Nanobody recognition of a phage profilin

The target is a profilin from an unclassified member of the Caudoviricetes, the tailed phages, and the chain shown may be only one domain of it. Profilins are best known as small actin-binding proteins. The binder is a nanobody, a single antibody domain that reaches its target mainly through three loops, CDR1, CDR2 and CDR3. Every structure here is a computed model, and every statement about binding is a prediction drawn from such models, not a measurement.

Target sequence: MGEDSQEVQSAVEGSKVKGLNTEVTDNLELFSKHFTMKERNGIIMITHNETGKVVKRAKSTTAIHEWVTRAIVVLKEHYV

Starting nanobody: QVQLQESGGGLVQAGGSLRLSCAASGTLSRFNDMGWYRQAPGKEREFVATISIRGTTNYADSVKGRFTISRDNAKNTVYLQMNSLKPEDTAVYYCAVLDYDPGSPNGFTEYWGQGTQVTVSS

Folding the sequences together gives this model.
């Protein structure tokens, strides 16, 4: 909650609101193109779409959020 | 397989400095992040800092202005310069790498070091 709120607040202060919404949407679109997130029995699993393999598995929403944030940075550097 | 080796931990007085290093052996792709996490006794592991291959950095609020992350891409080594250390910085510090290879079966692979102890005394 606080980390997400702070990241959004900082981006709004440093850019126009329209640009921020587009970047968030672009990041989620890029991630979902390659990975799918599902929850089963309290375990969150991230699957690589092309291979069907589970590449991250955790019960903690914090751990998953951290992993996804890292992954998006790396994906943007590869694809963008 | 990639192996991570941390160094530079130790005991230091409050206000002091330490520099952690973590060298990755083996083959990483061209696209990865490297970073540091820490875990104090009785607490969950927490994010400290990350740096991407292109130099994009992120820091936890609790360390901004005091810690600086950097990397040497030729050596596949990440560093954490820790200044103005406080007793609450006491923890085991873990090196981590998230490596992306779209040609591999997993896409992403996560590597973790064994950890290095940092103790900041009053």
């Amino acid at each position: 909650m606080g980390e997400d709120s702070q990241e959004v607040q900082s981006a709004v202060e440093g850019s126009k609101v329209k640009g921020l919404n587009t970047e968030v949407t672009d990041n989620l679109e890029l991630f979902s193109k390659h990975f799918t997130m599902k929850e089963r029995n309290g375990i969150i699993m991230i699957t690589h779409n092309e291979t069907g393999k589970v590449v991250k598995r955790a019960k903690s929403t914090t751990a998953i959020h951290e992993w996804v944030t890292r992954a998006i940075v790396v994906l943007k550097e590869h694809y963008v | 397989q990639v192996q991570l080796q941390e160094s530079g931990g130790g005991l230091v007085q409050a206000g002091g400095s330490l520099r952690l290093s973590c060298a990755a052996s083996g083959t990483l792709s061209r696209f990865n992040d490297m970073g540091w996490y820490r875990q104090a006794p009785g607490k969950e592991r927490e994010f400290v800092a990350t740096i991407s291959i292109r130099g994009t950095t992120n820091y936890a609020d609790s360390v901004k202005g005091r810690f600086t992350i950097s990397r040497d891409n030729a050596k596949n080594t990440v560093y954490l310069q820790m200044n103005s250390l406080k007793p609450e910085d006491t923890a085991v510090y873990y090196c981590a790498v998230l490596d992306y290879d779209p040609g591999s079966p997993n896409g992403f692979t996560e590597y973790w070091g064994q950890g290095t102890q940092v103790t900041v005394s009053s």

Residues are numbered sequentially along each chain as shown, so antibody numbering schemes do not apply.

The site centers on a helix near the target's C-terminal end. Target residues Trp67, Ala71, Val74 and Leu75 join Phe35, from a neighboring strand, in a greasy patch. Charged groups surround it: Arg70 and Lys56 are positive, Glu77 is negative. His78 and Tyr79 lie at the end of the helix. In the starting model, binder residues Tyr100 and Phe108, both in CDR3, cover the patch. Asp33 in CDR1 and Glu110 in CDR3 form salt bridges with Arg70, and Glu110 also pairs with Lys56. CDR2 meets Glu77 through Ser52 and Arg54. This nanobody is the first incumbent, and each variant below is compared with the incumbent of its moment.

Variant 1. The mutation is leucine in place of Thr109, late in CDR3. Predicted affinity class for this mutation: improved. The gain is plain, and the variant becomes the incumbent. Neither the old threonine nor the new leucine has a lasting contact with the target, so the interface does not explain the result. An indirect effect on the loop is possible, but the model does not show one.

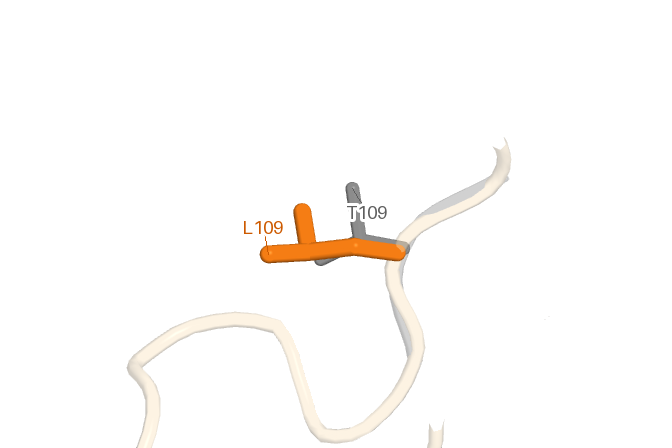
Leucine in place of Thr109, with the old side chain in gray and the new one in orange; no target residue, which would be blue, is close enough to be drawn. Here and below, any dashes link polar atoms that lie close in one sampled model; the text goes by what most predictions agree on, which may be fewer bonds.

Variant 2. Two mutations come together: methionine in place of Asp33 in CDR1, and valine in place of Pro105 in CDR3. Their joint effect on binding is predicted to be strongly negative, and the incumbent stays. Asp33 packs against target Arg70 and forms a salt bridge with it. Met33 still packs there and reaches Val73, but the salt bridge is gone. Residue 105 grazes Thr51 and Lys53 either way, while Tyr100 loses its hydrogen bond to Tyr79. A likely reason is that an uncharged side chain cannot answer the positive charge of Arg70, though the pair does not isolate that mutation.

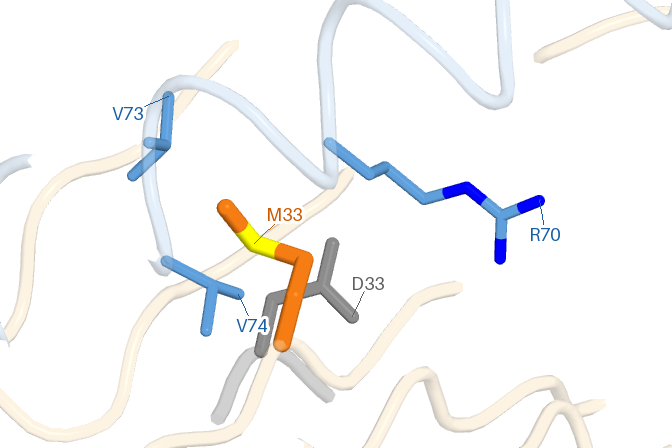
Methionine in place of Asp33, near target residues Arg70, Val73 and Val74.

Variant 3. Methionine in place of Tyr100 is combined with isoleucine in place of Phe108, both in CDR3. The variant's affinity probably sinks below the incumbent's, by a plain margin, and neither mutation is kept. Tyr100 packs on Val74, Leu75, His78 and Tyr79 and hydrogen-bonds to Tyr79; Met100 loses both its contacts with Tyr79. Ile108 gives up Ala71 and Leu75 but keeps Phe35, Trp67 and Val74. Elsewhere, Asn106 gains contacts with His34 and Tyr79, while Glu110 loses its salt bridge with Arg70. Methionine has no hydroxyl to replace tyrosine's, which may be part of the cost; the share of each mutation is unknown.

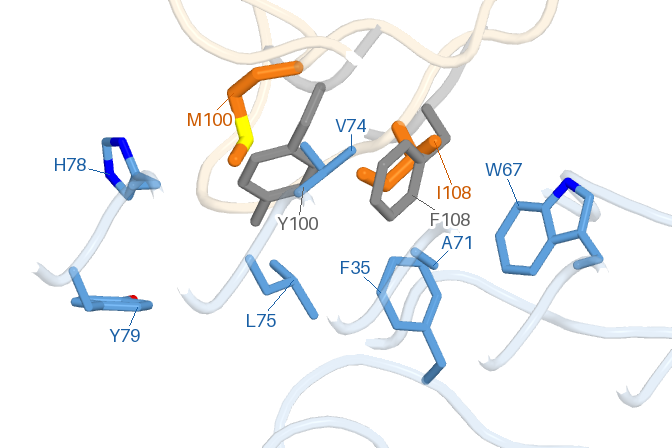
Methionine in place of Tyr100 and isoleucine in place of Phe108, near target residues Phe35, Trp67, Ala71, Val74, Leu75, His78 and Tyr79.

Variant 4. Serine replaces Gly103 and glycine replaces Pro105, again in CDR3. Predicted affinity class for the pair: improved, by a plain step, and both mutations are carried forward. Residue 103 has no lasting contact with the target before or after. Residue 105 stays at the fringe, lightly touching Thr51 and Lys53. Thr56 in CDR2 even loses a hydrogen bond to Glu77. The contacts therefore leave the gain unexplained, and nothing here separates one mutation from the other.

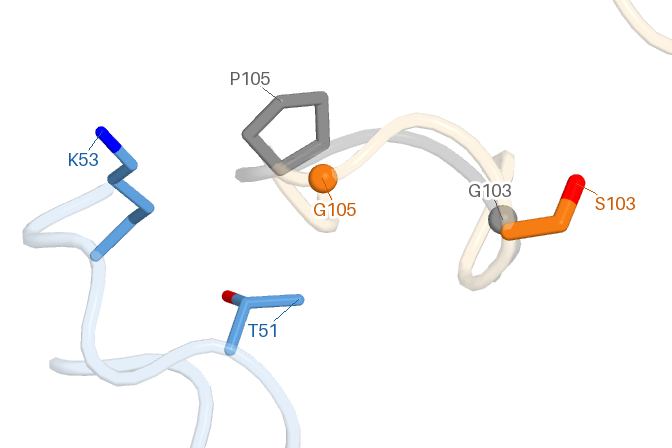
Serine in place of Gly103 and glycine in place of Pro105, near target residues Thr51 and Lys53.

Variant 5. Arginine takes the place of Tyr100, and threonine the place of Pro102. The effect of this pair on binding is predicted to be negative, and large; the incumbent stands. In the incumbent, Tyr100 hydrogen-bonds to His48 and Tyr79 and packs on Leu75, His78 and Tyr79. Arg100 packs on Val74 and His78 and hydrogen-bonds to His78, but it loses the rest. Thr102 no longer packs on His78 as Pro102 does. New hydrogen bonds from Thr56 to Glu77 and from Asn106 to Tyr79 do not rescue the prediction. Placing a charged side chain beside a largely greasy surface is a plausible cost, though the two mutations are not separated.

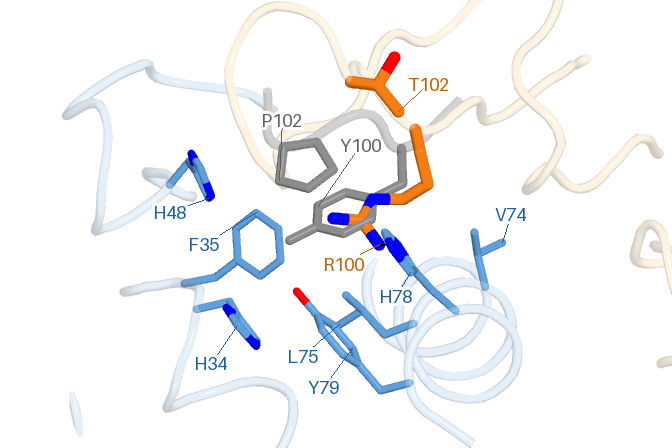
Arginine in place of Tyr100 and threonine in place of Pro102, near target residues His34, Phe35, His48, Val74, Leu75, His78 and Tyr79.

Variant 6. Aspartate in place of Thr50 in CDR2 is joined by glutamine in place of Tyr100. The variant's affinity probably sinks far below the incumbent's, so neither mutation is adopted. The nanobody also settles in a different pose. There, Asp50 forms a salt bridge with Lys56, whereas Thr50 merely brushes Arg70. Gln100 packs on Trp67 and hydrogen-bonds to Arg70, leaving behind all of Tyr100's former partners. One new salt bridge evidently does not make up for the old arrangement, but with the whole pose changed, the loss cannot be assigned to a single residue.

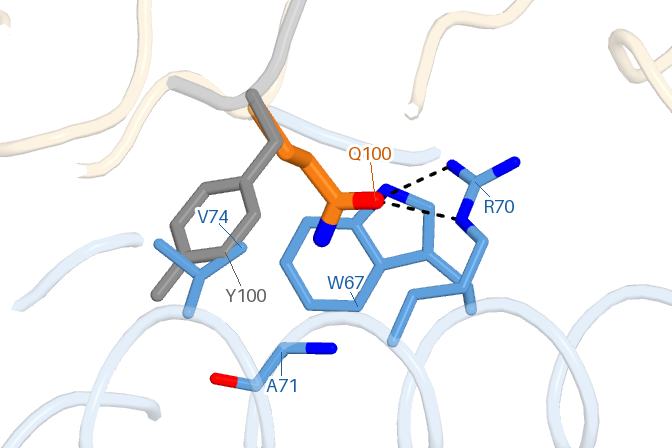
Glutamine in place of Tyr100, with the old binder laid onto the new pose, near target residues Trp67, Arg70, Ala71 and Val74.

Variant 7. Asparagine replaces Tyr100 and leucine replaces Phe108. Predicted affinity class for the pair: compromised, and severely so; the incumbent is unchanged. The model does not place this variant reliably, so its new contacts cannot be read. What is at stake is clear from the incumbent: Tyr100 has the partners described above, and Phe108 packs on Phe35, Val55, Trp67, Ala71, Val74 and Leu75. Both replacements are smaller and lack an aromatic ring, so poorer cover of the patch is a reasonable inference.

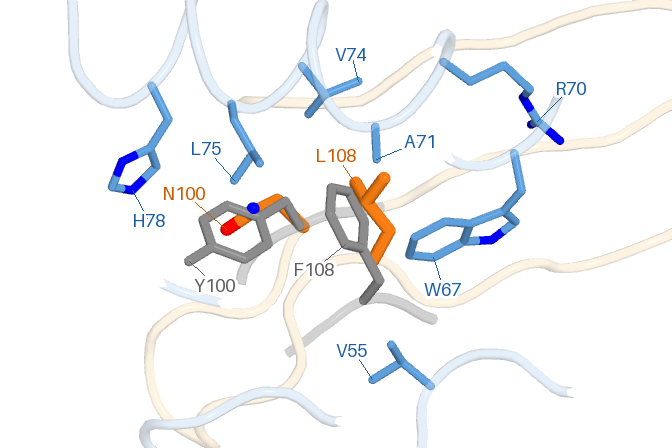
Asparagine in place of Tyr100 and leucine in place of Phe108, laid onto the earlier design's pose, near target residues Val55, Trp67, Arg70, Ala71, Val74, Leu75 and His78.

Variant 8. Methionine in place of Phe108 is tested alone. Its effect on binding is predicted to be neutral, and the incumbent keeps its phenylalanine. Met108 still packs on Phe35, Val55, Trp67 and Ala71. It gives up Val74 and Leu75, but Tyr100 now packs on Val74. Methionine is long and greasy, which probably lets it fill much of the space that phenylalanine occupies.

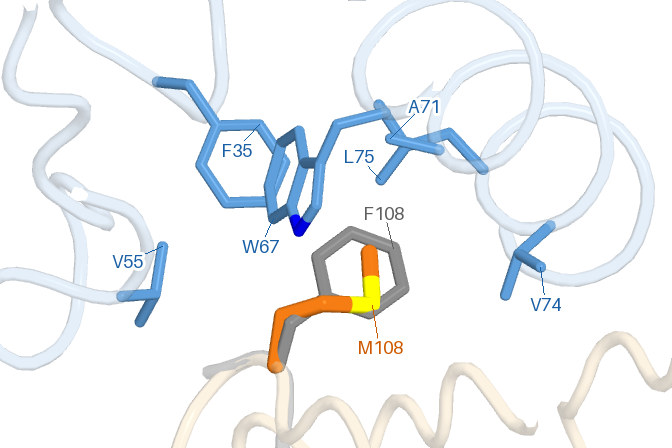
Methionine in place of Phe108, near target residues Phe35, Val55, Trp67, Ala71, Val74 and Leu75.

Variant 9. Threonine in place of Ile53, in CDR2, is also a single mutation. The variant's affinity probably stays level with the incumbent's, and the mutation is not carried forward at this point. Both side chains make only marginal contact with Glu77. With so little at stake, exchanging a greasy side chain for a small polar one would be expected to matter little.

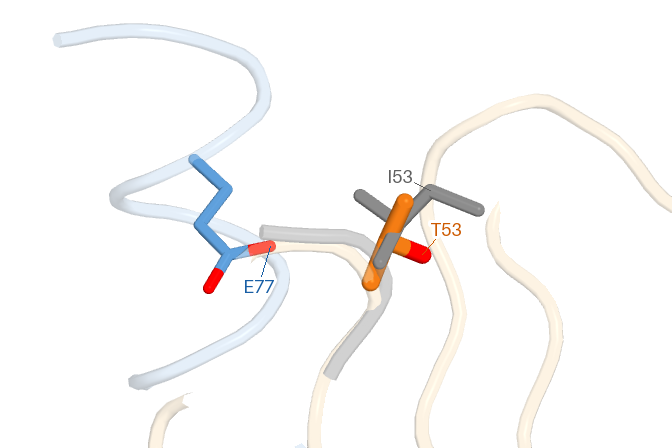
Threonine in place of Ile53, near target residue Glu77.

Variant 10. Lysine takes the place of Asp33, and glycine the place of Pro102. Predicted affinity class for the pair: compromised, by a large margin, so the incumbent remains. No trustworthy placement emerges, and the new contacts are unknown. The incumbent's Asp33 forms a salt bridge with Arg70, and its Pro102 packs on His78. Lysine would set a positive charge near the positive Arg70, a likely source of repulsion, but the loss of Pro102 may contribute as well.

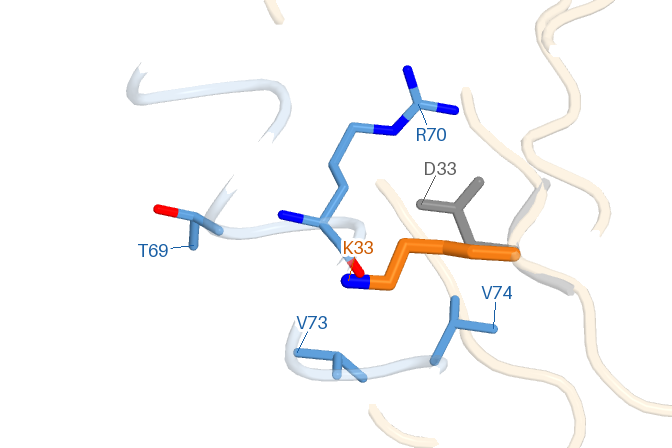
Lysine in place of Asp33, laid onto the earlier design's pose, near target residues Thr69, Arg70, Val73 and Val74.

Variant 11. Serine in place of Asn32, in CDR1, accompanies phenylalanine in place of Tyr100. The effect on binding is predicted to be strongly negative, and both mutations are dropped. Residue 32 touches Val74 only lightly in either form. Phe100 packs on Val74 and His78, but the hydrogen bonds to His48 and Tyr79 disappear, as does the packing on Leu75 and Tyr79. Phenylalanine keeps the ring and lacks only the hydroxyl, so the result suggests that the polar group matters here, with the caveat that Ser32 is also present.

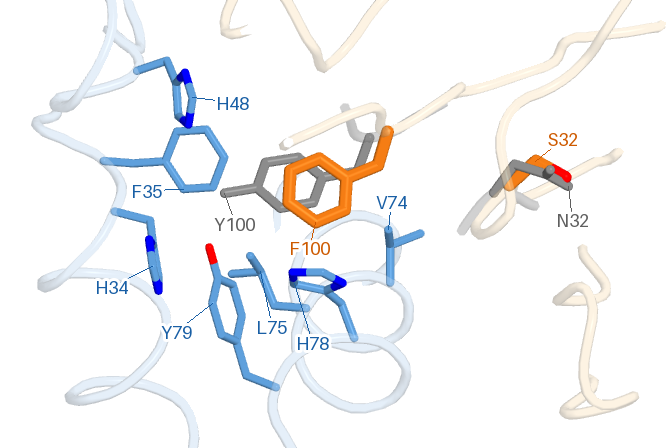
Serine in place of Asn32 and phenylalanine in place of Tyr100, near target residues His34, Phe35, His48, Val74, Leu75, His78 and Tyr79.

Variant 12. Proline in place of Asn32 is paired with methionine in place of Phe108. The variant's affinity probably sinks well below the incumbent's, which stays in place. Met108 keeps Phe35, Trp67, Ala71 and Val74, and Tyr100 gains Val74. Pro32 loses the light touch on Val74, Arg54 loses its backbone hydrogen bond to Glu77, and Thr56 no longer packs on Val73. Because Met108 alone is predicted to be neutral, suspicion falls on Pro32 or on the combination; proline's rigidity may disturb the loop.

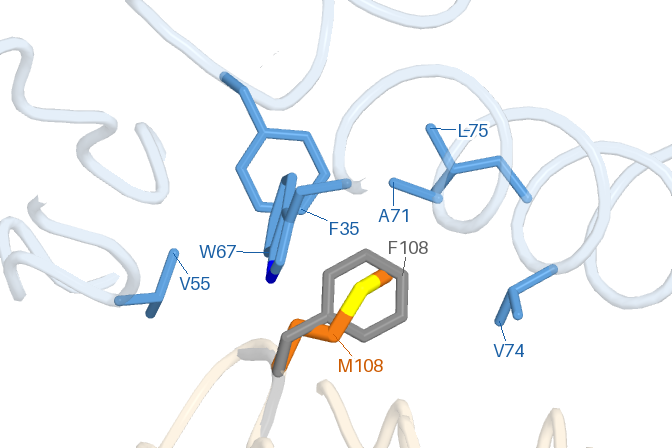
Methionine in place of Phe108, in the variant that also carries proline at position 32, near target residues Phe35, Val55, Trp67, Ala71, Val74 and Leu75.

Variant 13. Leucine in place of Phe108 now stands alone. Predicted affinity class for this mutation: compromised, and heavily; the incumbent holds. Leu108 packs on Phe35, Trp67 and Ala71 but loses Val55, Val74 and Leu75, although Tyr100 picks up Val74. Leucine is shorter than either phenylalanine or methionine, so it probably fills the patch less well. This single mutation also shows that Leu108 is enough by itself to predict a large loss, which bears on variant 7.

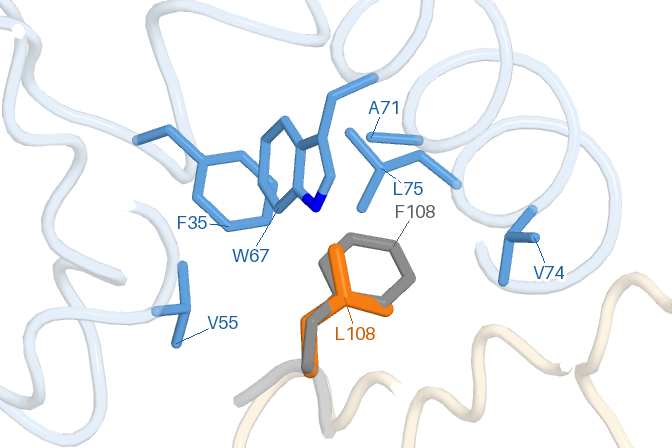
Leucine in place of Phe108, near target residues Phe35, Val55, Trp67, Ala71, Val74 and Leu75.

Variant 14. Leucine replaces both Tyr100 and Gly107 in CDR3. The effect of the pair on binding is predicted to be negative, again by a large margin, and neither is kept. Leu100 packs on Val74, Leu75 and His78 but has no hydrogen bonds to His48 or Tyr79. Leu107 packs on His48 and Lys53, and its backbone hydrogen-bonds to His48, where Gly107 has only slight contacts. Gly105 and Asn106 gain contacts too. New contacts clearly do not guarantee a better prediction; the lost polar contacts of Tyr100 may weigh more, though Leu107 could also be at fault.

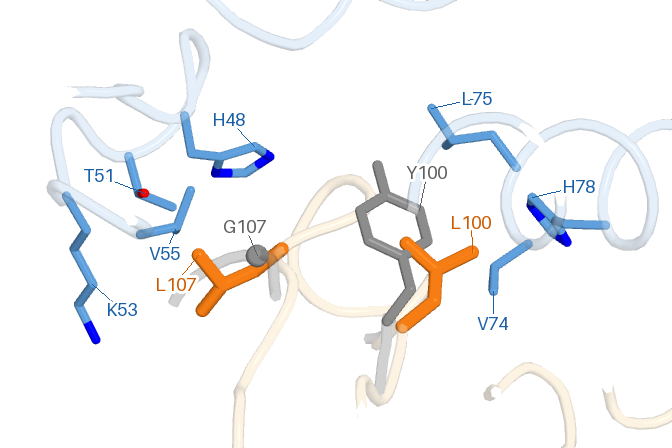
Leucine in place of Tyr100 and of Gly107, near target residues His48, Thr51, Lys53, Val55, Val74, Leu75 and His78.

Variant 15. Threonine in place of Ile53 returns, this time with arginine in place of Ser104 in CDR3. The variant's affinity probably rises above the incumbent's, by a plain step, and both mutations are carried forward. Thr53 still only skims Glu77, and Arg104, like Ser104, has no lasting contact with the target. Since Thr53 alone is predicted to be neutral, the gain points to Arg104 or to the two together, but the contacts offer no reason for it.

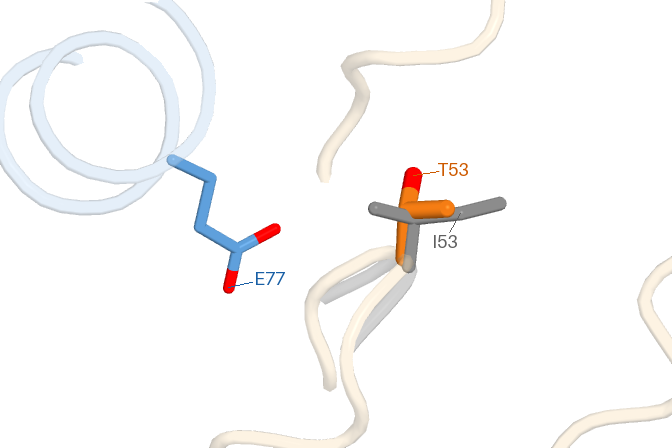
Threonine in place of Ile53, in the variant that also carries arginine at position 104, near target residue Glu77.

Variant 16. Two CDR2 mutations arrive together: serine in place of Arg54 and arginine in place of Asn58. Predicted affinity class for the pair: improved, by a plain step, and the variant becomes the incumbent. Ser54 keeps the backbone hydrogen bond to Glu77, still packs on it and makes a further hydrogen bond to it. Asn58 has no lasting contact, whereas Arg58 forms a salt bridge with Glu66 and packs on Thr69. The framework residues Tyr37 and Phe47 now pack on Glu66 as well, and Tyr37 hydrogen-bonds to it. The attraction between Arg58 and the negative Glu66 is a likely contributor, though the pair is not separated.

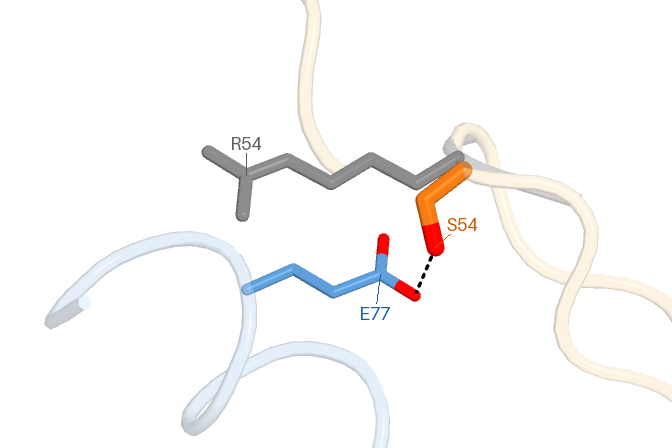
Serine in place of Arg54, in the variant that also carries arginine at position 58, near target residue Glu77.

Variant 17. Leucine in place of Phe108 is combined with valine in place of Glu110. The effect on binding is predicted to be strongly negative, and the incumbent stays. The variant has no reliable placement, so its contacts are unknown. The incumbent's Phe108 packs across the greasy patch, and its Glu110 forms a salt bridge with Lys56, which an uncharged valine cannot do. Leu108 alone already predicts a large loss, so the part played by Val110 remains open.

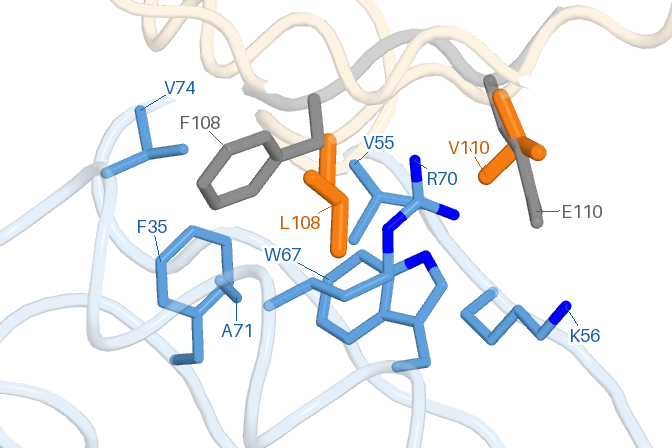
Leucine in place of Phe108 and valine in place of Glu110, laid onto the earlier design's pose, near target residues Phe35, Val55, Lys56, Trp67, Arg70, Ala71 and Val74.

The best design overall is therefore variant 16. It carries Thr53, Ser54, Arg58, Ser103, Arg104, Gly105 and Leu109, and its predicted affinity is far better than that of the starting nanobody.

Final nanobody: QVQLQESGGGLVQAGGSLRLSCAASGTLSRFNDMGWYRQAPGKEREFVATISTSGTTRYADSVKGRFTISRDNAKNTVYLQMNSLKPEDTAVYYCAVLDYDPSRGNGFLEYWGQGTQVTVSS

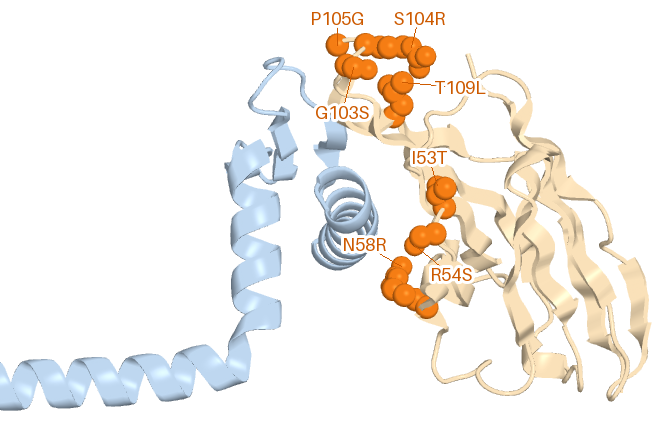
The whole final complex, with the target in pale blue, the binder in pale orange, and the side chains that differ from the start shown as orange spheres.

What does this target want from a binder? The predictions favor a CDR3 that covers the greasy patch and still offers polar groups at its edge. At position 100 they favor tyrosine, which combines an aromatic ring with hydrogen bonds to His48 and Tyr79. Every replacement tried there falls short, though always alongside a second mutation. Position 108 calls for a large greasy side chain: phenylalanine serves, methionine alone is about as good, and leucine alone is much worse. Isoleucine also appears in a losing pair.

Charge should match across the interface. Aspartate at position 33 suits Arg70, and both variants without it are predicted to be far weaker, again with a second mutation present. Glu110 faces Lys56 and is sensibly kept, although its own worth is untested. In CDR2, a small polar residue at 54 is compatible with Glu77, and an arginine at 58 can reach Glu66; those two are supported only as a pair.

The things to avoid are a lost or reversed charge at 33, a shortened side chain at 108, and, more tentatively, proline at 32. Finally, the gains that accompany changes at 103, 104, 105 and 109 come with little or no direct contact to explain them. They are worth keeping in this design, but they do not yet amount to a rule.